User: The target is protein-glutamate methylesterase from Thermodesulfobacteriota, possibly a single domain of it.

Target sequence: MDRVVCIGGSTGAPAGLTDLLAKLPGDLPAPILVALHMPGSMTAGFAQTLQKRVPFRVCVAENGARPEPGCVYLGPGGLHLGLSPTGRIVLSPKPQELHFKPAIDILFFTAAKAMGRRVVGVVLTGLSAKKDAVEGALALRKARAEVLVIDDPSSKFLGMPKAVIEAGGASRVLPARDLPTALARAVRG

Starting minibinder: NESFSEFLGRVLTEDDVKDFVDFLKEKKKAYKEGGDVSEEEIRDHLKEMIKEFGFDIEEIMKKLQ

A model of the two together, with the target as the first chain:
Amino acid sequence: MDRVVCIGGSTGAPAGLTDLLAKLPGDLPAPILVALHMPGSMTAGFAQTLQKRVPFRVCVAENGARPEPGCVYLGPGGLHLGLSPTGRIVLSPKPQELHFKPAIDILFFTAAKAMGRRVVGVVLTGLSAKKDAVEGALALRKARAEVLVIDDPSSKFLGMPKAVIEAGGASRVLPARDLPTALARAVRG
Amino acid sequence: NESFSEFLGRVLTEDDVKDFVDFLKEKKKAYKEGGDVSEEEIRDHLKEMIKEFGFDIEEIMKKLQ
């Protein structure tokens, strides 16, 4: 696995993710792992809806799977999504004390440890209550991975991306319309 | 937003509603503990999530009290 894309988001992010993925080339040479704050009962249905609109095979992530280019892996609500040191998907209910499962920080932190600068992180919209994504984005930047953070002045829910930016966790800050091109370039660069 | 709402076009069970309400209660708790958002911002955020997932705002907000 040469590169991996890790995407995190909360409020407004299901629509933002769909718009982003619909505009990416289907031959993007990296698997896409997604941590959205979402109820567990809704992950599979969202995967089916997303599948209809994007040029990727969309899956609910399964523990132990090896991520493949051309595929999007949605972390099932109620479990944390991460990468093992050998590049396999890990699903875990732990740490249980975190309010968000999957937590964006868990995905970003485990990916940073497994893949280093080969990760491309993306932070979508959300309201930051515990600054989820902040610590994970910082870990990615410390590993010299690109972290693309959405800036959409029409959205009311920029607290999470703003917290990431203010902490120094962004390598680029982009409007939604520019995000697909920037992501594809970061994966290929 | 419409395609995400179409996901919910099936008949929702009481368990589906309960799961969603529990999810929102946990998010409300997290936002309050974070201390970086006002009560009004939390309320607006919860209403937007309810709308995003295709639920009735008044029905769900009542269950969050």

Advisor: Every structure and binding outcome here is computed, not measured in an experiment.

User: What happens with the binder substitutions A30V and G34D?

Advisor: The modelled interaction gets stronger, and this candidate becomes the working design. In helix 2, V30 keeps alanine's contacts with target H99 and F100 and also reaches K131. D34 hydrogen-bonds to target S128, where glycine only grazed A129. Either could explain the gain, which comes despite fewer contacts between neighboring binder residues and target H99.

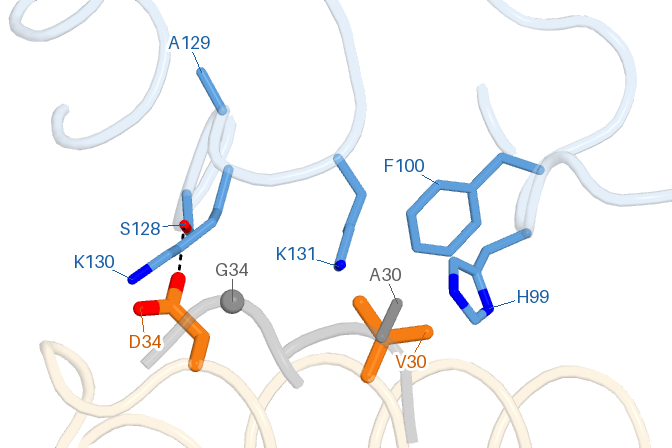
A30V and G34D near target H99, F100, S128 and K131, with old side chains gray, new ones orange and target residues blue. Each close-up shows one of several predicted models, with close polar atoms joined by dashes; only those that persist from model to model count as bonds in the text.

User: What about E26K?

Advisor: Predicted affinity is lower, so E26 stays. This helix 2 glutamate hydrogen-bonds to target H99, whereas lysine rests against H99 and bonds to its backbone. Since contact persists, the charge reversal may be the cost.

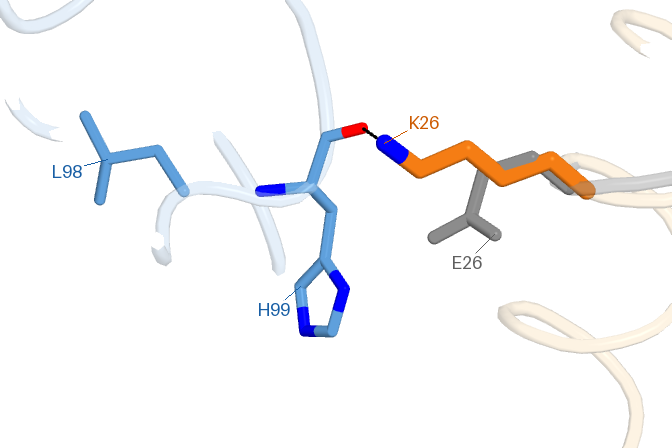
E26K beside target L98 and H99.

User: And F7L, L12E, F23M and F53H together?

Advisor: They bring a large predicted loss and are dropped. In the working design, F7 touches target G45, while L12, F23 and F53 together cover target H37, M38, P39 and M42. The candidate cannot be placed reliably, so its contacts are unknown. Putting charge and polarity against a largely hydrophobic patch plausibly hurts, but no single substitution can be blamed.

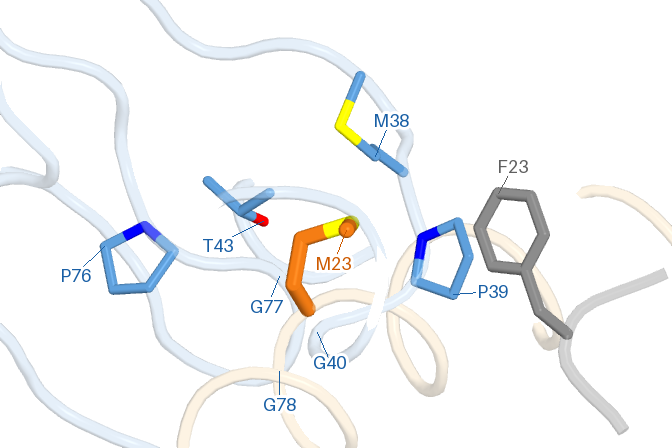
F23M, with the candidate laid onto the earlier pose, near target M38 and P39.

User: How does F23Y with D44S fare?

Advisor: The modelled interaction gets weaker, and the working design stands. In helix 2, Y23 still lies against target M38 and P39, trading contact with H37 for a hydrogen bond to the M38 backbone. In helix 3, S44 gives up aspartate's salt bridge to target K156. That lost charge pair is a likely cause, though this candidate doesn't isolate it.

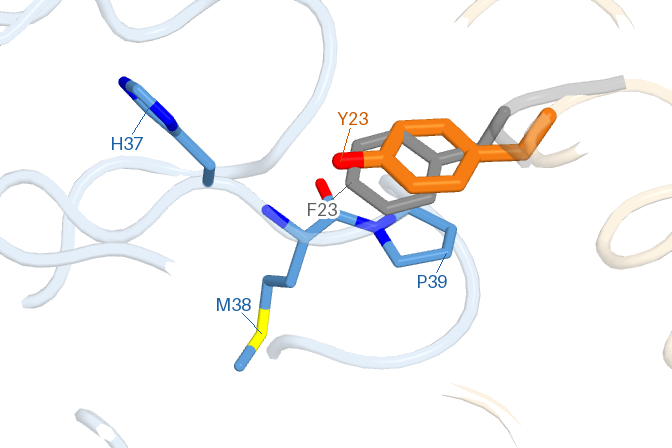
F23Y beside target H37, M38 and P39.

User: What does D44G do alone?

Advisor: It lowers predicted affinity, so D44 remains. No reliable pose emerges, but glycine cannot form the salt bridge to target K156 and may also loosen helix 3. Both candidates lacking D44 lose ground, suggesting that its charge matters.

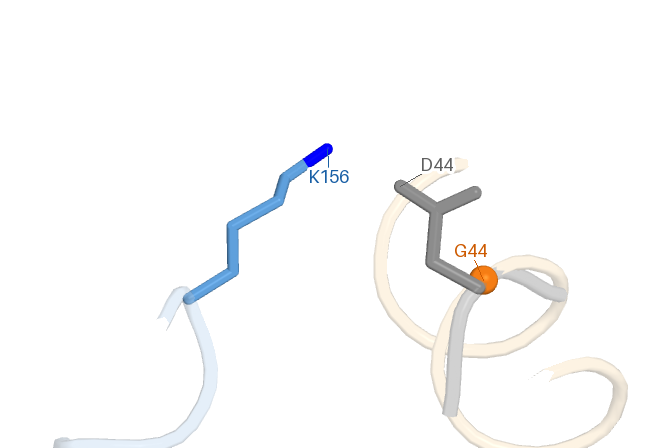
D44G near target K156.

User: What comes of E26I and K27H?

Advisor: Predicted affinity is about the same, and neither is kept. I26 touches target H99 without glutamate's hydrogen bond. H27 stays against target H37 and F100 but lacks lysine's bonds to S10 and H37. These helix 2 hydrogen bonds seem replaceable.

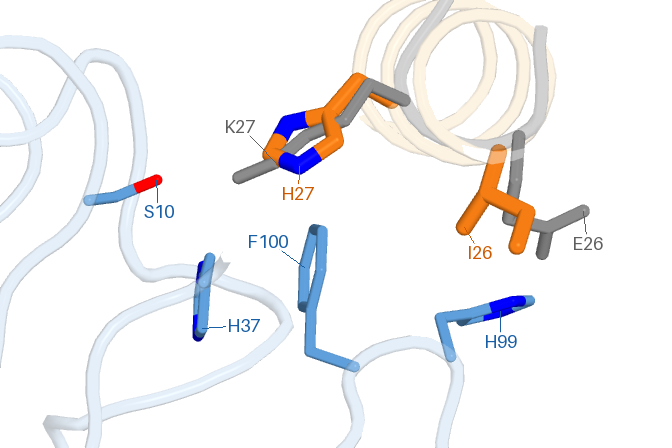
E26I and K27H among target S10, H37, H99 and F100.

User: And H45A?

Advisor: This is a predicted gain, and A45 joins the working design. The helix 3 histidine hydrogen-bonds to target T11 and touches L127. Alanine loses T11, keeps L127 and adds F157. A small nonpolar side chain may fit beside those two hydrophobic target residues well enough to outweigh the lost bond.

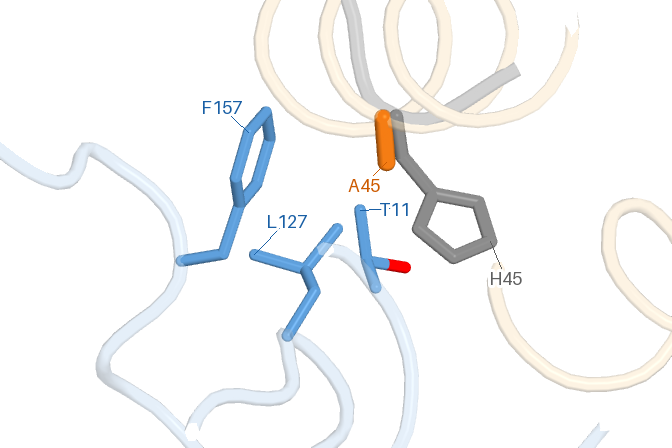
H45A near target T11, L127 and F157.

User: What is the effect of D36Y?

Advisor: The modelled interaction gets much weaker, so D36 stays. This loop aspartate has no consistent target contact. Tyrosine touches and hydrogen-bonds to target K130, while binder A45 loses target L127. The bulky ring may shift the nearby packing, although the contacts hardly explain so large a loss.

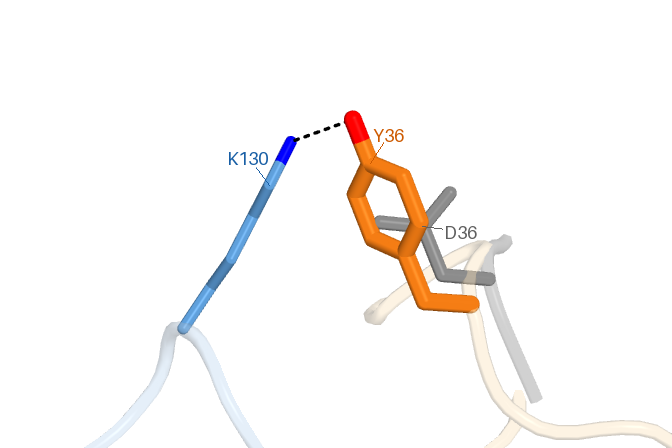
D36Y beside target K130.

User: How about F7E?

Advisor: Predicted affinity is higher, and E7 is carried forward. The helix 1 phenylalanine rests on target G45, whereas glutamate finds no lasting partner in this candidate. Binder E26 adds packing against target H99, but the contacts offer no clear reason for the gain.

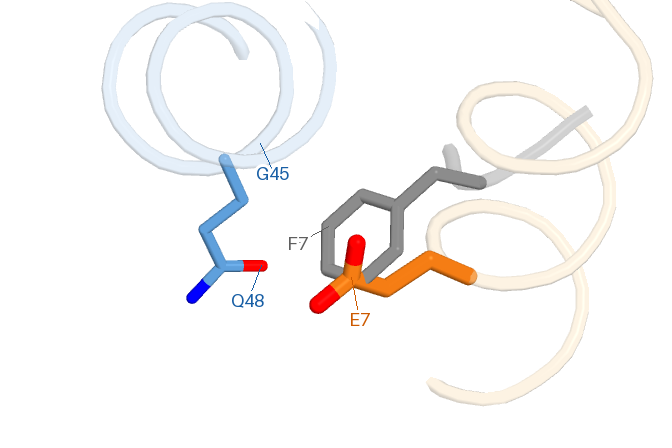
F7E, with the old binder laid onto the new pose, near target G45 and Q48.

User: What does K27D do?

Advisor: The modelled interaction is essentially unchanged, and K27 is retained. Aspartate exchanges lysine's contacts with target S10, H37 and F100 for a hydrogen bond to H99. Binder E26 loses its hold on that histidine, while binder S3 and F4 pick up target R53. These shifts may cancel out.

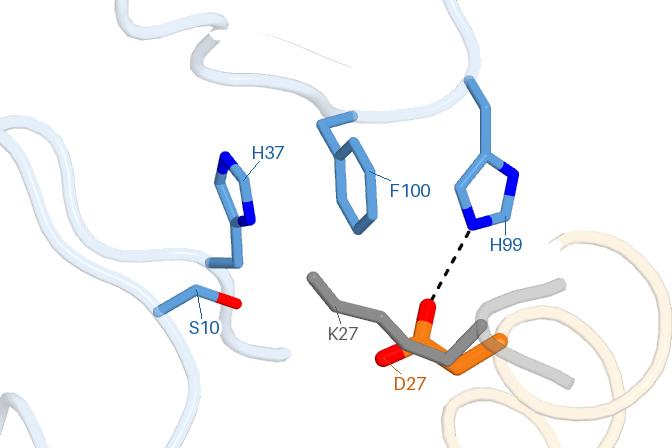
K27D among target S10, H37, H99 and F100.

User: And the combination of F4L, K47R, E48Q and I50A?

Advisor: It gives a predicted gain, and all four enter the working design. In helix 1, L4 touches target F46 and T49 just as phenylalanine does. In helix 3, Q48 keeps glutamate's contacts with target T11 and F157, and positions 47 and 50 have no regular partner before or after. Binder D44 newly touches target F157, but the source of the gain remains unclear.

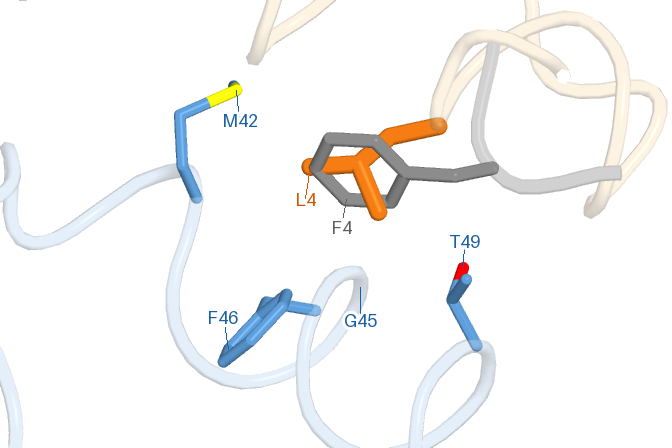
F4L near target M42, G45, F46 and T49.

User: What about F23Y paired with E52D?

Advisor: The modelled interaction gets stronger, so both are adopted. Y23 again swaps contact with target H37 for a bond to the M38 backbone. In helix 3, the shorter D52 preserves the bond to the target G12 backbone and the contact with P14, and now also packs against G12. Elsewhere, the backbones of binder E2 and S3 bond to target R53 and binder L4 reaches target T18, while binder D19 loses its bonds to target S41.

F23Y thus appears in both a predicted loss and a predicted gain. Its partner substitution or the changed background may decide the result.

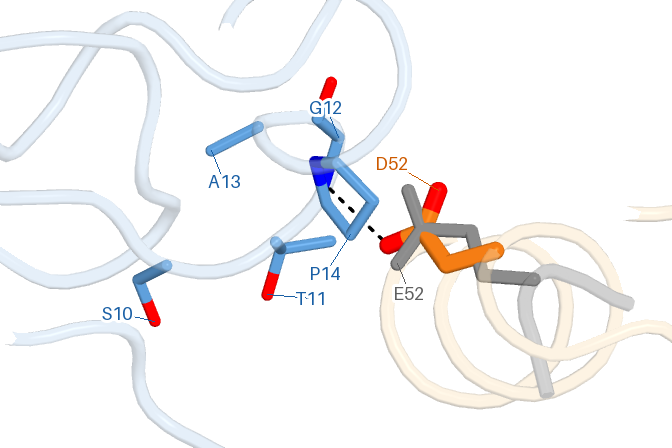
E52D beside target T11, G12 and P14.

User: How does S3T compare?

Advisor: Predicted affinity holds level, and S3 stays. Either residue at this loop position bonds to target R53 through its backbone, which probably explains why an extra methyl group matters little.

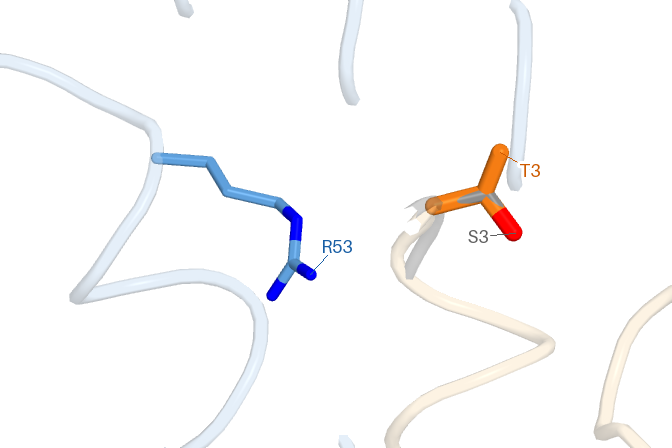
S3T beside target R53.

User: And L8M with S38T?

Advisor: There is no real predicted change, so neither is taken up. In helix 1, M8 keeps leucine's contacts with target F46 and T49 but not G45, apparently serving the same hydrophobic role. Loop position 38 has no persistent target contact either way.

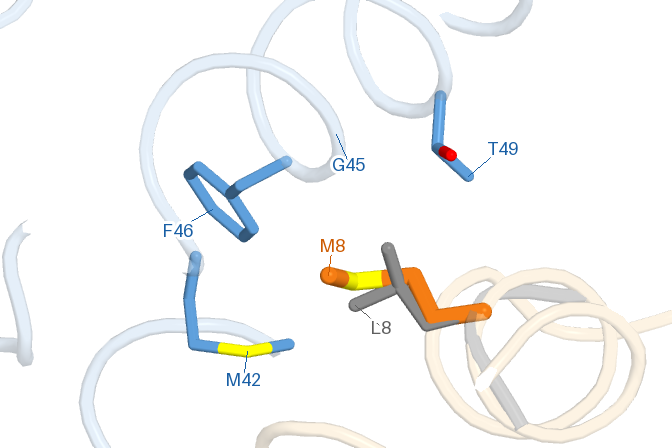
L8M near target G45, F46 and T49.

User: What happens with L8V, D36N, A45P and F55G?

Advisor: Predicted affinity is far lower, and the candidate is set aside. V8 loses target G45, F46 and T49. In the loops, G55 loses target M42, and N36 lacks the bond that D36 by now makes to target S128. P45 keeps alanine's contacts, though proline may distort helix 3. The binder's backbone bonds to target R53 also disappear. Lost hydrophobic packing is a plausible cause, but the four effects cannot be separated.

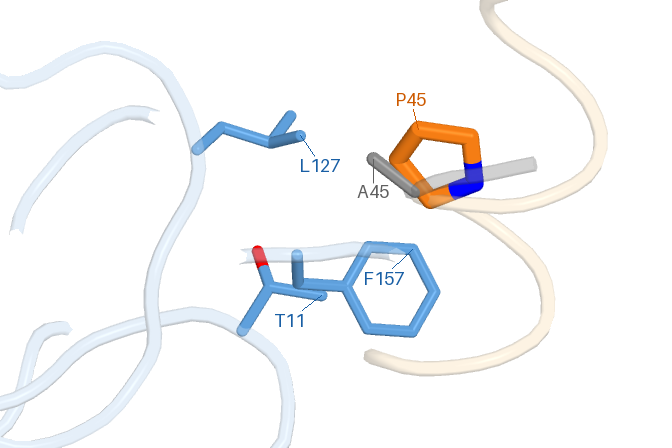
A45P near target T11, L127 and F157.

User: Which design is best overall?

Advisor: It is the working design carrying F4L, F7E, F23Y, A30V, G34D, H45A, K47R, E48Q, I50A and E52D. Its predicted affinity is far higher than the starting design's, and its interface is modelled with confidence.

Final sequence: NESLSEELGRVLTEDDVKDFVDYLKEKKKVYKEDGDVSEEEIRDALRQMAKDFGFDIEEIMKKLQ

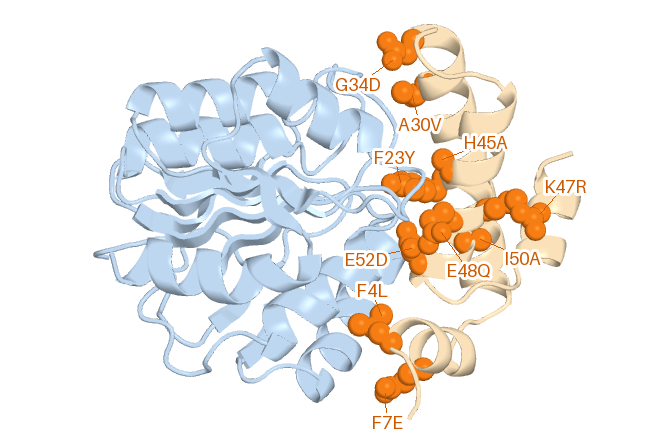
The whole final complex, with the target pale blue, the binder pale orange and side chains that differ from the start as orange spheres.

User: What does this target want from a binder?

Advisor: The predictions favor hydrophobic cover in three areas. Binder L4 and L8 lie against target F46 and T49, with methionine tolerated at position 8. Binder L12 and the aromatics F20, Y23, F53 and F55 cover target M38, P39 and M42. Binder Y31, V37 and a small A45 meet target L127, with A45 also reaching target F157.

Around these, they favor acidic side chains: D44 for target K156, D34 and D36 for target S128, and D52 for the target G12 backbone. In the final model, binder E7 also forms salt bridges with target K52 and R53, although these are absent when it is introduced. Binder positions 3, 27 and 38 tolerate the substitutions tried.

The predictions disfavor lysine at binder position 26, tyrosine at 36 and removal of the acid at 44. Less certainly, since those substitutions come in groups, they argue against proline at 45, smaller side chains at 8 and 55, and polar ones at 12 and 53.